The target is Tropomyosin alpha-1 chain-like, from rosids.

Target sequence: MAGSDARKQLLNLIHDFASEKSHGGTVLTCTPFPVLHSPVCLVPEKINAERRVVSLRKRIEELGSELEIANAELEEAKRTKETAEQEVKGYEVELAMNEATVQTLELRISHTQDEISAVGSEVEALKNKEAASRDEFISEMFEINAKIRKFQESIAGHIHEEEYCGSAEGDGLQEDPKLGEEEVTEGDLRELEDMLAGVVSQTAKAEEEYKAEQNTQKQV

Starting binder: MSLVSRILSILRKIFEAFGERFMIFMRRRKDDDDDDDDDDDDDDEGDEIMKLMMEFMEDLESL

This is the structural model for those sequences.
């Protein structure tokens, strides 16, 4: 709007300048009669036309200067716009790099969470296995302790009967002991032999598992 | 060799095998304690097994 007004004023001023210059020249050339001393009649009109021409030239120069300033302001605004556009592109690149970094970190977090879950499951399985092995060991100890006490009762009964029945059984080749005491026999021995084999097997297994655990620990 | 003598021999061998298993259990418990501070429950369970081993030995010696 202001640029359009200045251009319109300039064009109008150029038109007025051309009209005033032609009018001044036309007055001088359009006086055919020699009657009057022309200098008096023509001089004021020529002076006024010359003053108008000078004034219009000055105005043209002023408008030219204003136009030059306006163009300089436009060029500054263009440079400012271009700088801002380059800054926006820089921020877009930074955002893309940050998004890629976030994605990479999210994958690492997910992988670490999976590893934690897997280790947690392994720890729980090992604790359950250790507890089961301990309970089995305790159960085996109770079983054997019970058999020892049963054997002590059988021996105590056998010794007691030998003290009483020694004279009664002295004339008999049959050792036909009372039914309760016969249960301390080769059946009891075979049962203990079977139990020993089981205990030795479990002990060897426990030792091998411990050595394997130590080797795994050293490799870590 | 009397039957009683053979039975006592077997019981001594069983005690020795349990002793070896008990020592393995104690080594595992000690290894865990070196790495961690929450061990109060394990101490109670070790004491139970120790008590059972001592009862086993006492019962065997009474034969």
């Amino acid at each position: 709007m202001a640029g359009s007004d200045a251009r319109k004023q300039l064009l109008n001023l150029i038109h007025d300048f051309a009209s005033e210059k032609s009018h001044g020249g036309t007055v001088l050339t359009c006086t055919p009669f020699p009657v009057l001393h022309s200098p008096v009649c023509l001089v004021p009109e020529k002076i006024n036309a010359e003053r108008r021409v000078v004034s219009l030239r000055k105005r043209i120069e002023e408008l030219g200067s204003e136009l030059e300033i306006a163009n300089a302001e436009l060029e500054e605004a263009k440079r400012t716009k271009e700088t801002a556009e380059q800054e926006v592109k820089g921020y877009e690149v930074e955002l893309a790099m940050n998004e890629a970094t976030v994605q990479t970190l999210e994958l690492r977090i997910s992988h670490t969470q999976d590893e934690i879950s897997a280790v947690g499951s392994e720890v729980e399985a090992l604790k359950n296995k250790e507890a089961a092995s301990r309970d089995e060991f305790i159960s085996e100890m109770f079983e054997i302790n019970a058999k020892i006490r049963k054997f002590q009762e059988s021996i105590a009964g056998h010794i007691h009967e030998e003290e009483y029945c020694g004279s009664a059984e002295g004339d008999g080749l049959q050792e036909d002991p009372k039914l309760g005491e016969e249960e301390v026999t080769e059946g009891d021995l075979r049962e203990l032999e079977d139990m020993l084999a089981g205990v030795v097997s479990q002990t060897a297994k426990a030792e091998e598992e411990y050595k394997a655990e130590q080797n795994t620990q050293k490799q870590v | 060799m009397s039957l009683v003598s053979r039975i006592l021999s077997i019981l001594r061998k069983i005690f020795e095998a349990f002793g070896e298993r008990f020592m393995i259990f104690m080594r595992r418990r000690k290894d865990d304690d070196d790495d961690d501070d929450d061990d109060d429950d394990d101490d109670d369970e070790g004491d139970e097994i120790m008590k059972l081993m001592m009862e086993f030995m006492e019962d065997l010696e009474s034969l």

All structures and binding outcomes here are computed predictions, not measurements.

The first design makes L3->Q, I14->L and R21->Q. Binder L3 rests on target T185 and L189, I14 on I144 and L196, and R21 on F137, Q202 and T203, with a salt bridge to E140. Modeling suggests that the binder loses affinity, so the start remains the incumbent, the best design so far. L14 adds target M195 and V199, but Q3 only grazes E186 and Q21 keeps just F137. The lost packing and charge pair probably outweigh the additions.

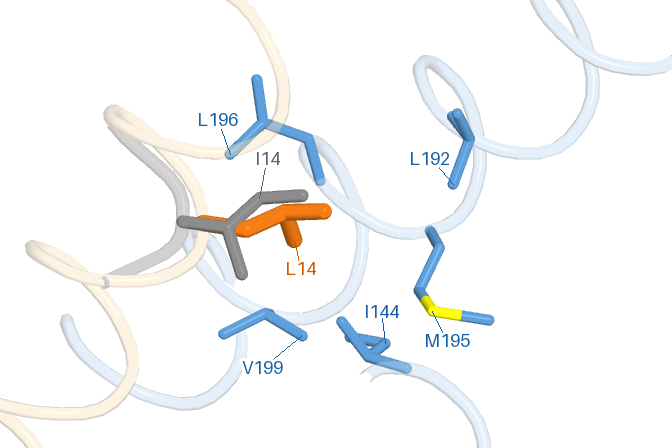
I14->L near target I144, M195, L196 and V199, with the old side chain gray, the new one orange and target residues blue. Dashes in these pictures mark polar contacts in a single prediction; the text counts only contacts that most of the models share.

Next come L3->Y and R27->W, where binder L3 touches target T185 and L189, and R27 lies against Y210. The predicted hold is neither tighter nor looser, and the incumbent stays. Y3 keeps target T185 and W27 keeps Y210, so the rings seem tolerated without finding new partners.

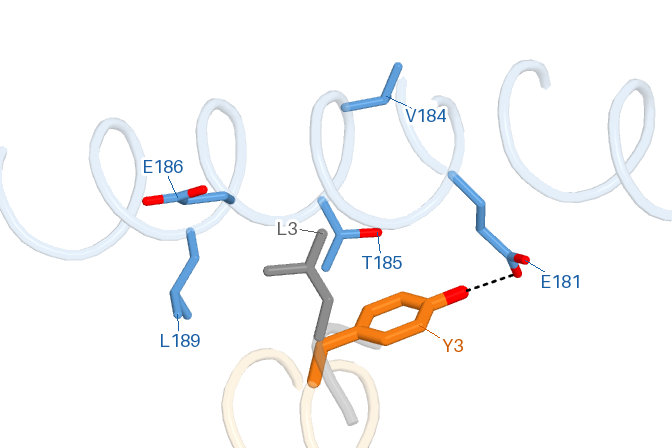
L3->Y beside target T185, E186 and L189.

I10->V and L11->W alter binder neighbors, the first touching target L189, L192, E193 and L196, the second only I148. The resulting binder is predicted to grip more firmly than the incumbent, and both edits carry forward. V10 gives up target L189, while W11 spans I144, K147, I148, F151 and L192. The broad indole plausibly helps by bridging two target helices, though its effect is not isolated.

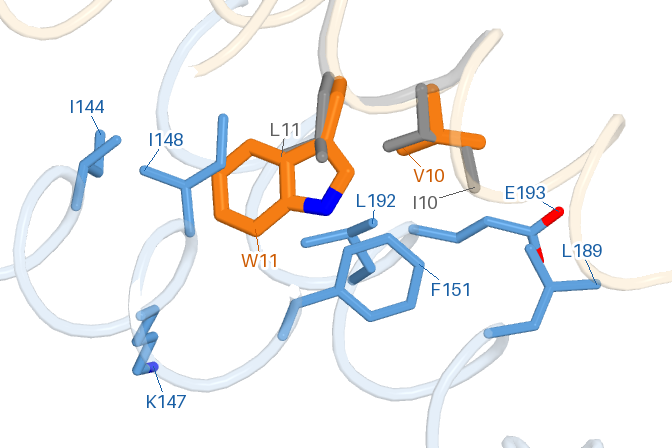
I10->V and L11->W among target K147, I148, F151 and L192.

F22->D replaces a ring that grazes target F137, and R28->W an arginine that lies on Y210 and pairs with E213. Modeling suggests a large loss of affinity. The binder cannot be placed reliably, so its new contacts are unknown. A carboxylate near an aromatic surface and a missing salt bridge are both possible causes.

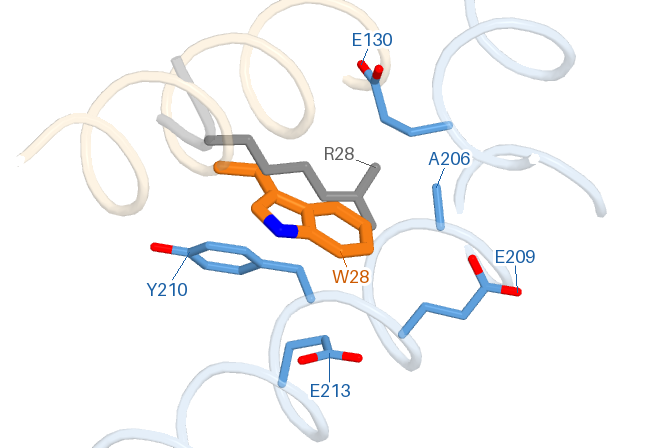
R28->W with target E209, Y210 and E213.

The next edits are V10->P and F56->N. Binder V10 meets target L192, E193 and L196, while F56 covers I144 and I148. The predicted effect is a much looser hold. P10 keeps only target L192, and N56 touches I148 and hydrogen-bonds to N145. Proline may disturb the binder's first helix, and asparagine offers little of phenylalanine's nonpolar surface.

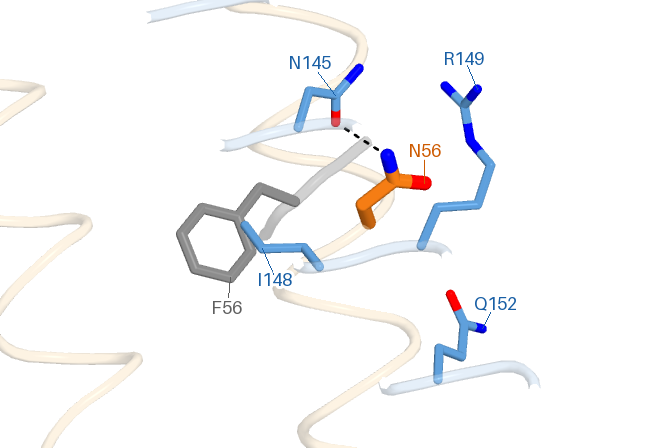
F56->N near target N145 and I148, with the old binder laid onto the new pose.

E20->R, R27->K and E45->K come together. Binder E20 touches target T203 near the like-charged E207, R27 rests on Y210, and E45 pairs with R134. This yields a binder expected to grip more firmly, and it becomes the incumbent. R20 now forms a salt bridge with target E207 and K45 with D135, while K27 stays on Y210. Turning repulsion into attraction at position 20 is a likely contributor, although any of the edits may matter.

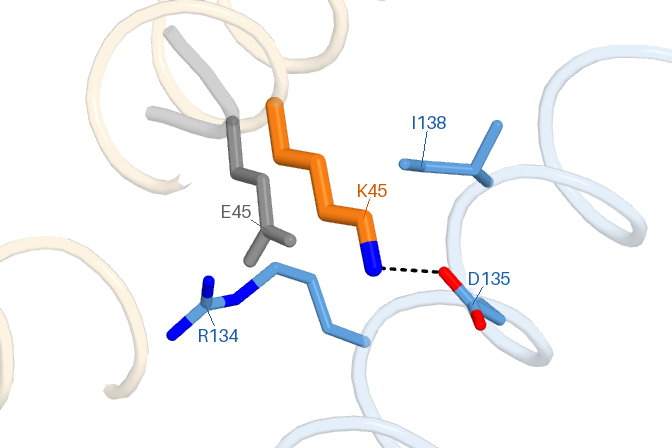
E45->K beside target R134, D135 and I138.

K27->H and D42->N replace a lysine lying on target Y210 and an aspartate paired with R134. Modeling suggests that the binder roughly retains its affinity, and neither edit is kept. H27 only brushes target Y210, and N42 has no lasting partner. Both original contacts therefore look dispensable here.

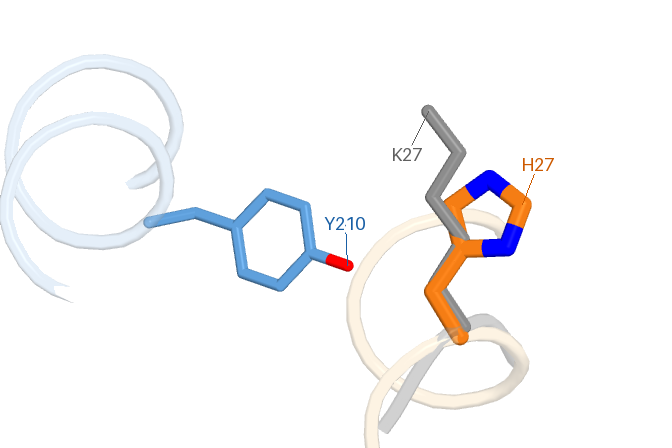
K27->H next to target Y210.

Another design combines V10->M, at a residue touching target L192, E193 and L196, with L60->W, at one touching I148. The computed hold is much looser. M10 keeps the same partners, but W60 makes no stable contact, and binder R20 loses its packing against target T203. Either larger side chain may fit poorly, though the contacts do not readily explain so large a drop.

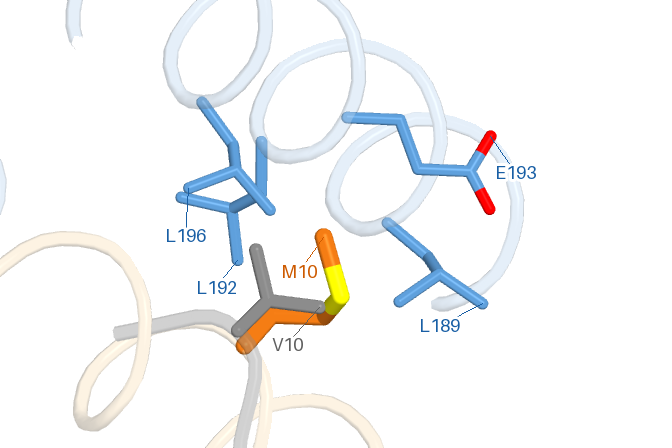
V10->M among target L189, L192, E193 and L196.

K45->A edits a lysine that touches target R134 and pairs with D135, and L63->Y edits the terminal leucine against I148, F151 and Q152. The binder is predicted to grip less firmly than the incumbent. A45 keeps target R134 but has no salt bridge, and Y63 shifts to I155. The missing charge pair or the vacated leucine site could be responsible.

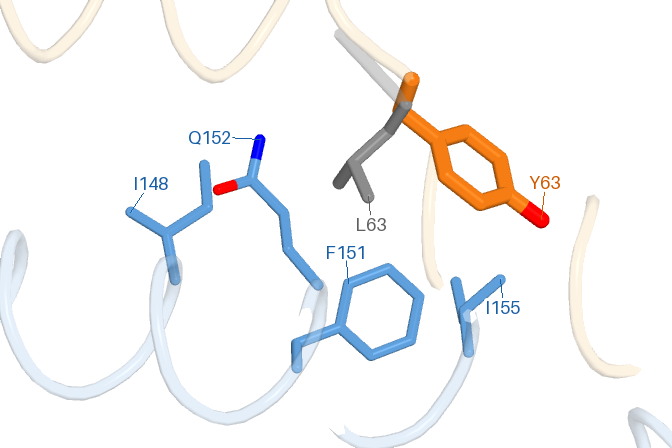
L63->Y near target I148, F151, Q152 and I155.

F18->Q and I49->M follow. Binder F18 sits among target F137, E140, M141, I144 and V199, and I49 against R134, F137 and I138. Modeling suggests that the binder gains affinity, and both edits join the incumbent. Q18 keeps every partner except target E140, M49 keeps the isoleucine's partners, and binder M53 and F56 newly reach target F137 and M141, respectively. The flexible replacements may let their neighbors settle closer, but neither can be credited alone.

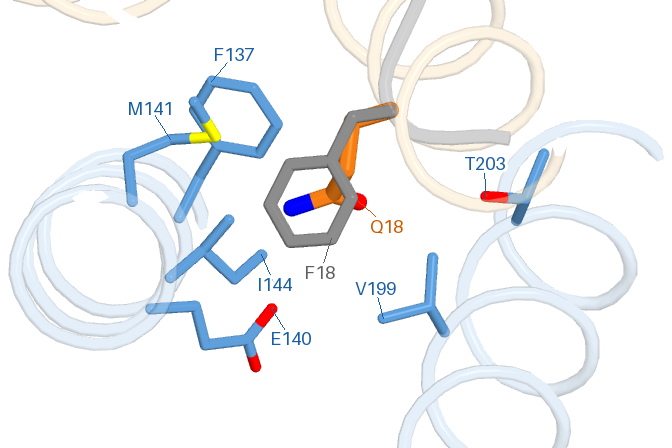
F18->Q among target F137, E140, M141, I144 and V199.

The next design carries W11->L, R21->K and S62->G. Binder W11 spans target K147, I148, F151, L192 and M195; R21 touches F137 and T203 and pairs with E140; S62 hydrogen-bonds to Q152. The modeled hold is looser. L11 reaches only target I148 and L192, and G62 loses the hydrogen bond. K21 retains the salt bridge and bonds to target Q202, so the smaller side chains at 11 and 62 seem the likelier causes.

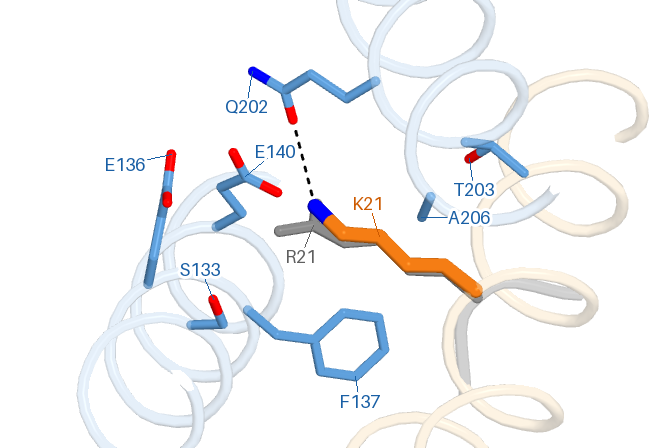
R21->K near target F137, E140, Q202 and T203.

E48->R, L52->K and L63->I are tried together. Binder E48 touches target I138; L52 covers I138, M141 and F142, with a backbone hydrogen bond to N145; L63 meets I148, F151 and Q152. The result is predicted to grip far less firmly than the incumbent. Neither R48 nor K52 stays in contact, and I63 just skims target Q152. A charge at 52 probably suits that hydrophobic patch poorly, and isoleucine's branching may fit less well at 63.

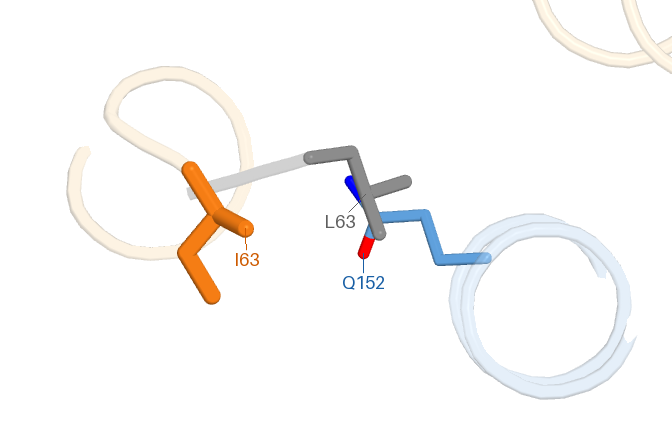
L63->I beside target Q152, with the old binder laid onto the new pose.

R21->D and E55->P replace the salt-bridge partners of target E140 and R149, respectively; binder R21 also touches target F137 and T203. Modeling suggests a steep fall in affinity. D21 touches target T203 and hydrogen-bonds to Q202, but both bridges vanish and P55 finds no steady partner. Aspartate may repel target E140, while proline likely strains the binder's second helix.

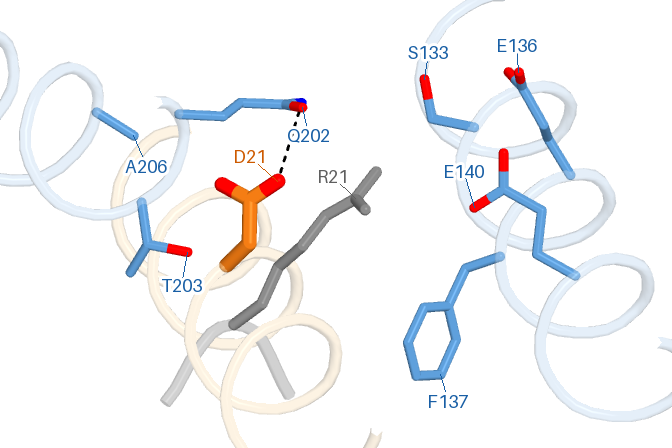
R21->D near target F137, E140, Q202 and T203.

Next are I14->A, I24->L and L52->E. Binder I14 lies on target L192 and L196, I24 on A206, E207 and Y210, and L52 on I138, M141 and F142. The predicted hold is far looser. L24 keeps the same partners, whereas A14 hardly reaches target I148 and L196. E52 retains target F142 and bonds with N145 and R149 but leaves I138 and M141, and binder W11 loses target K147 and F151. The polar links apparently cannot repay the lost hydrophobic packing.

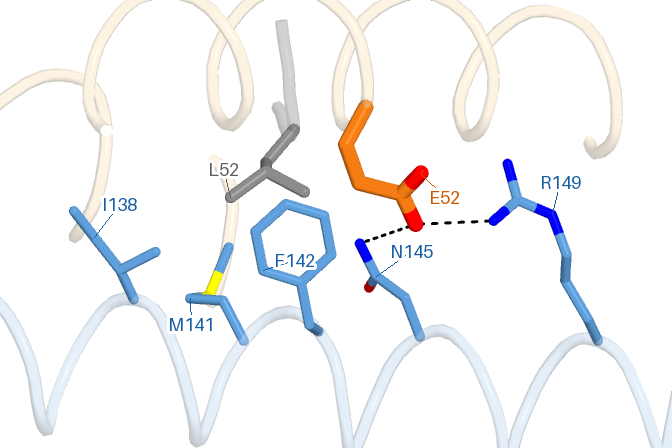
L52->E among target I138, M141, F142, N145 and R149.

R28->Y changes the arginine that rests on target Y210 and pairs with E213, and F56->Q the ring covering M141, I144 and I148. These edits yield a binder expected to grip much less firmly than the incumbent. Y28 touches target Y210 and E213 and hydrogen-bonds to the backbone of E209 and Y210, but forms no salt bridge. Q56 meets only target N145 and I148. Losing charge at 28 and aromatic bulk at 56 may each contribute.

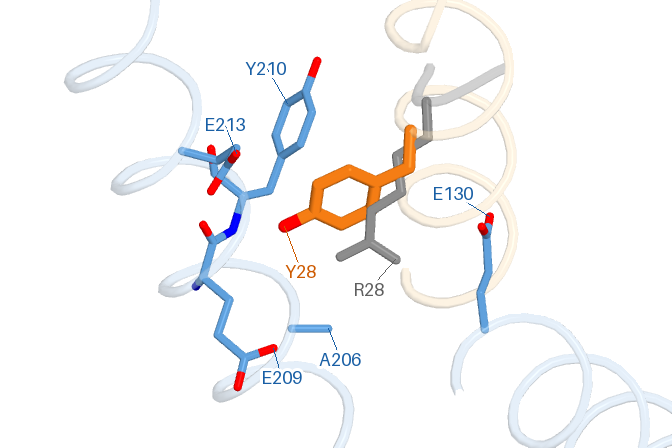
R28->Y beside target E209, Y210 and E213.

The best design overall carries I10->V, L11->W, F18->Q, E20->R, R27->K, E45->K and I49->M. It is predicted to bind far better than the start, with a confidently modeled interface.

Final binder: MSLVSRILSVWRKIFEAQGRRFMIFMKRRKDDDDDDDDDDDDDDKGDEMMKLMMEFMEDLESL

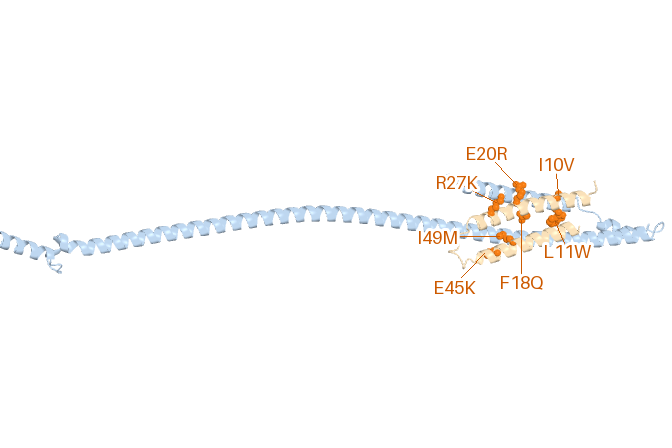
The whole final complex, with the target pale blue, the binder pale orange and side chains that differ from the start as orange spheres.

The predictions favor a binder whose two helices cover the target's hydrophobic surfaces from F137 to F151 and from L189 to V199. On the binder, that means a broad aromatic at 11, phenylalanine at 56, a sizable aliphatic residue at 14, compact valine at 10, and leucines at 52, 60 and 63. Bulk is not always preferred, since glutamine at 18 with methionine at 49 is favored over phenylalanine with isoleucine.

Around this core, the predictions favor complementary charges: binder R20, R21, R28 and K45 facing target E207, E140, E213 and D135, and binder E55 facing target R149. Binder positions 27 and 42 appear more permissive. The predictions disfavor helical prolines, charges at 52, polar amides at 56, aromatics at 28, 60 or 63, and smaller side chains at 11, 14 or 21. Because every design combines edits, each single-position preference remains an inference.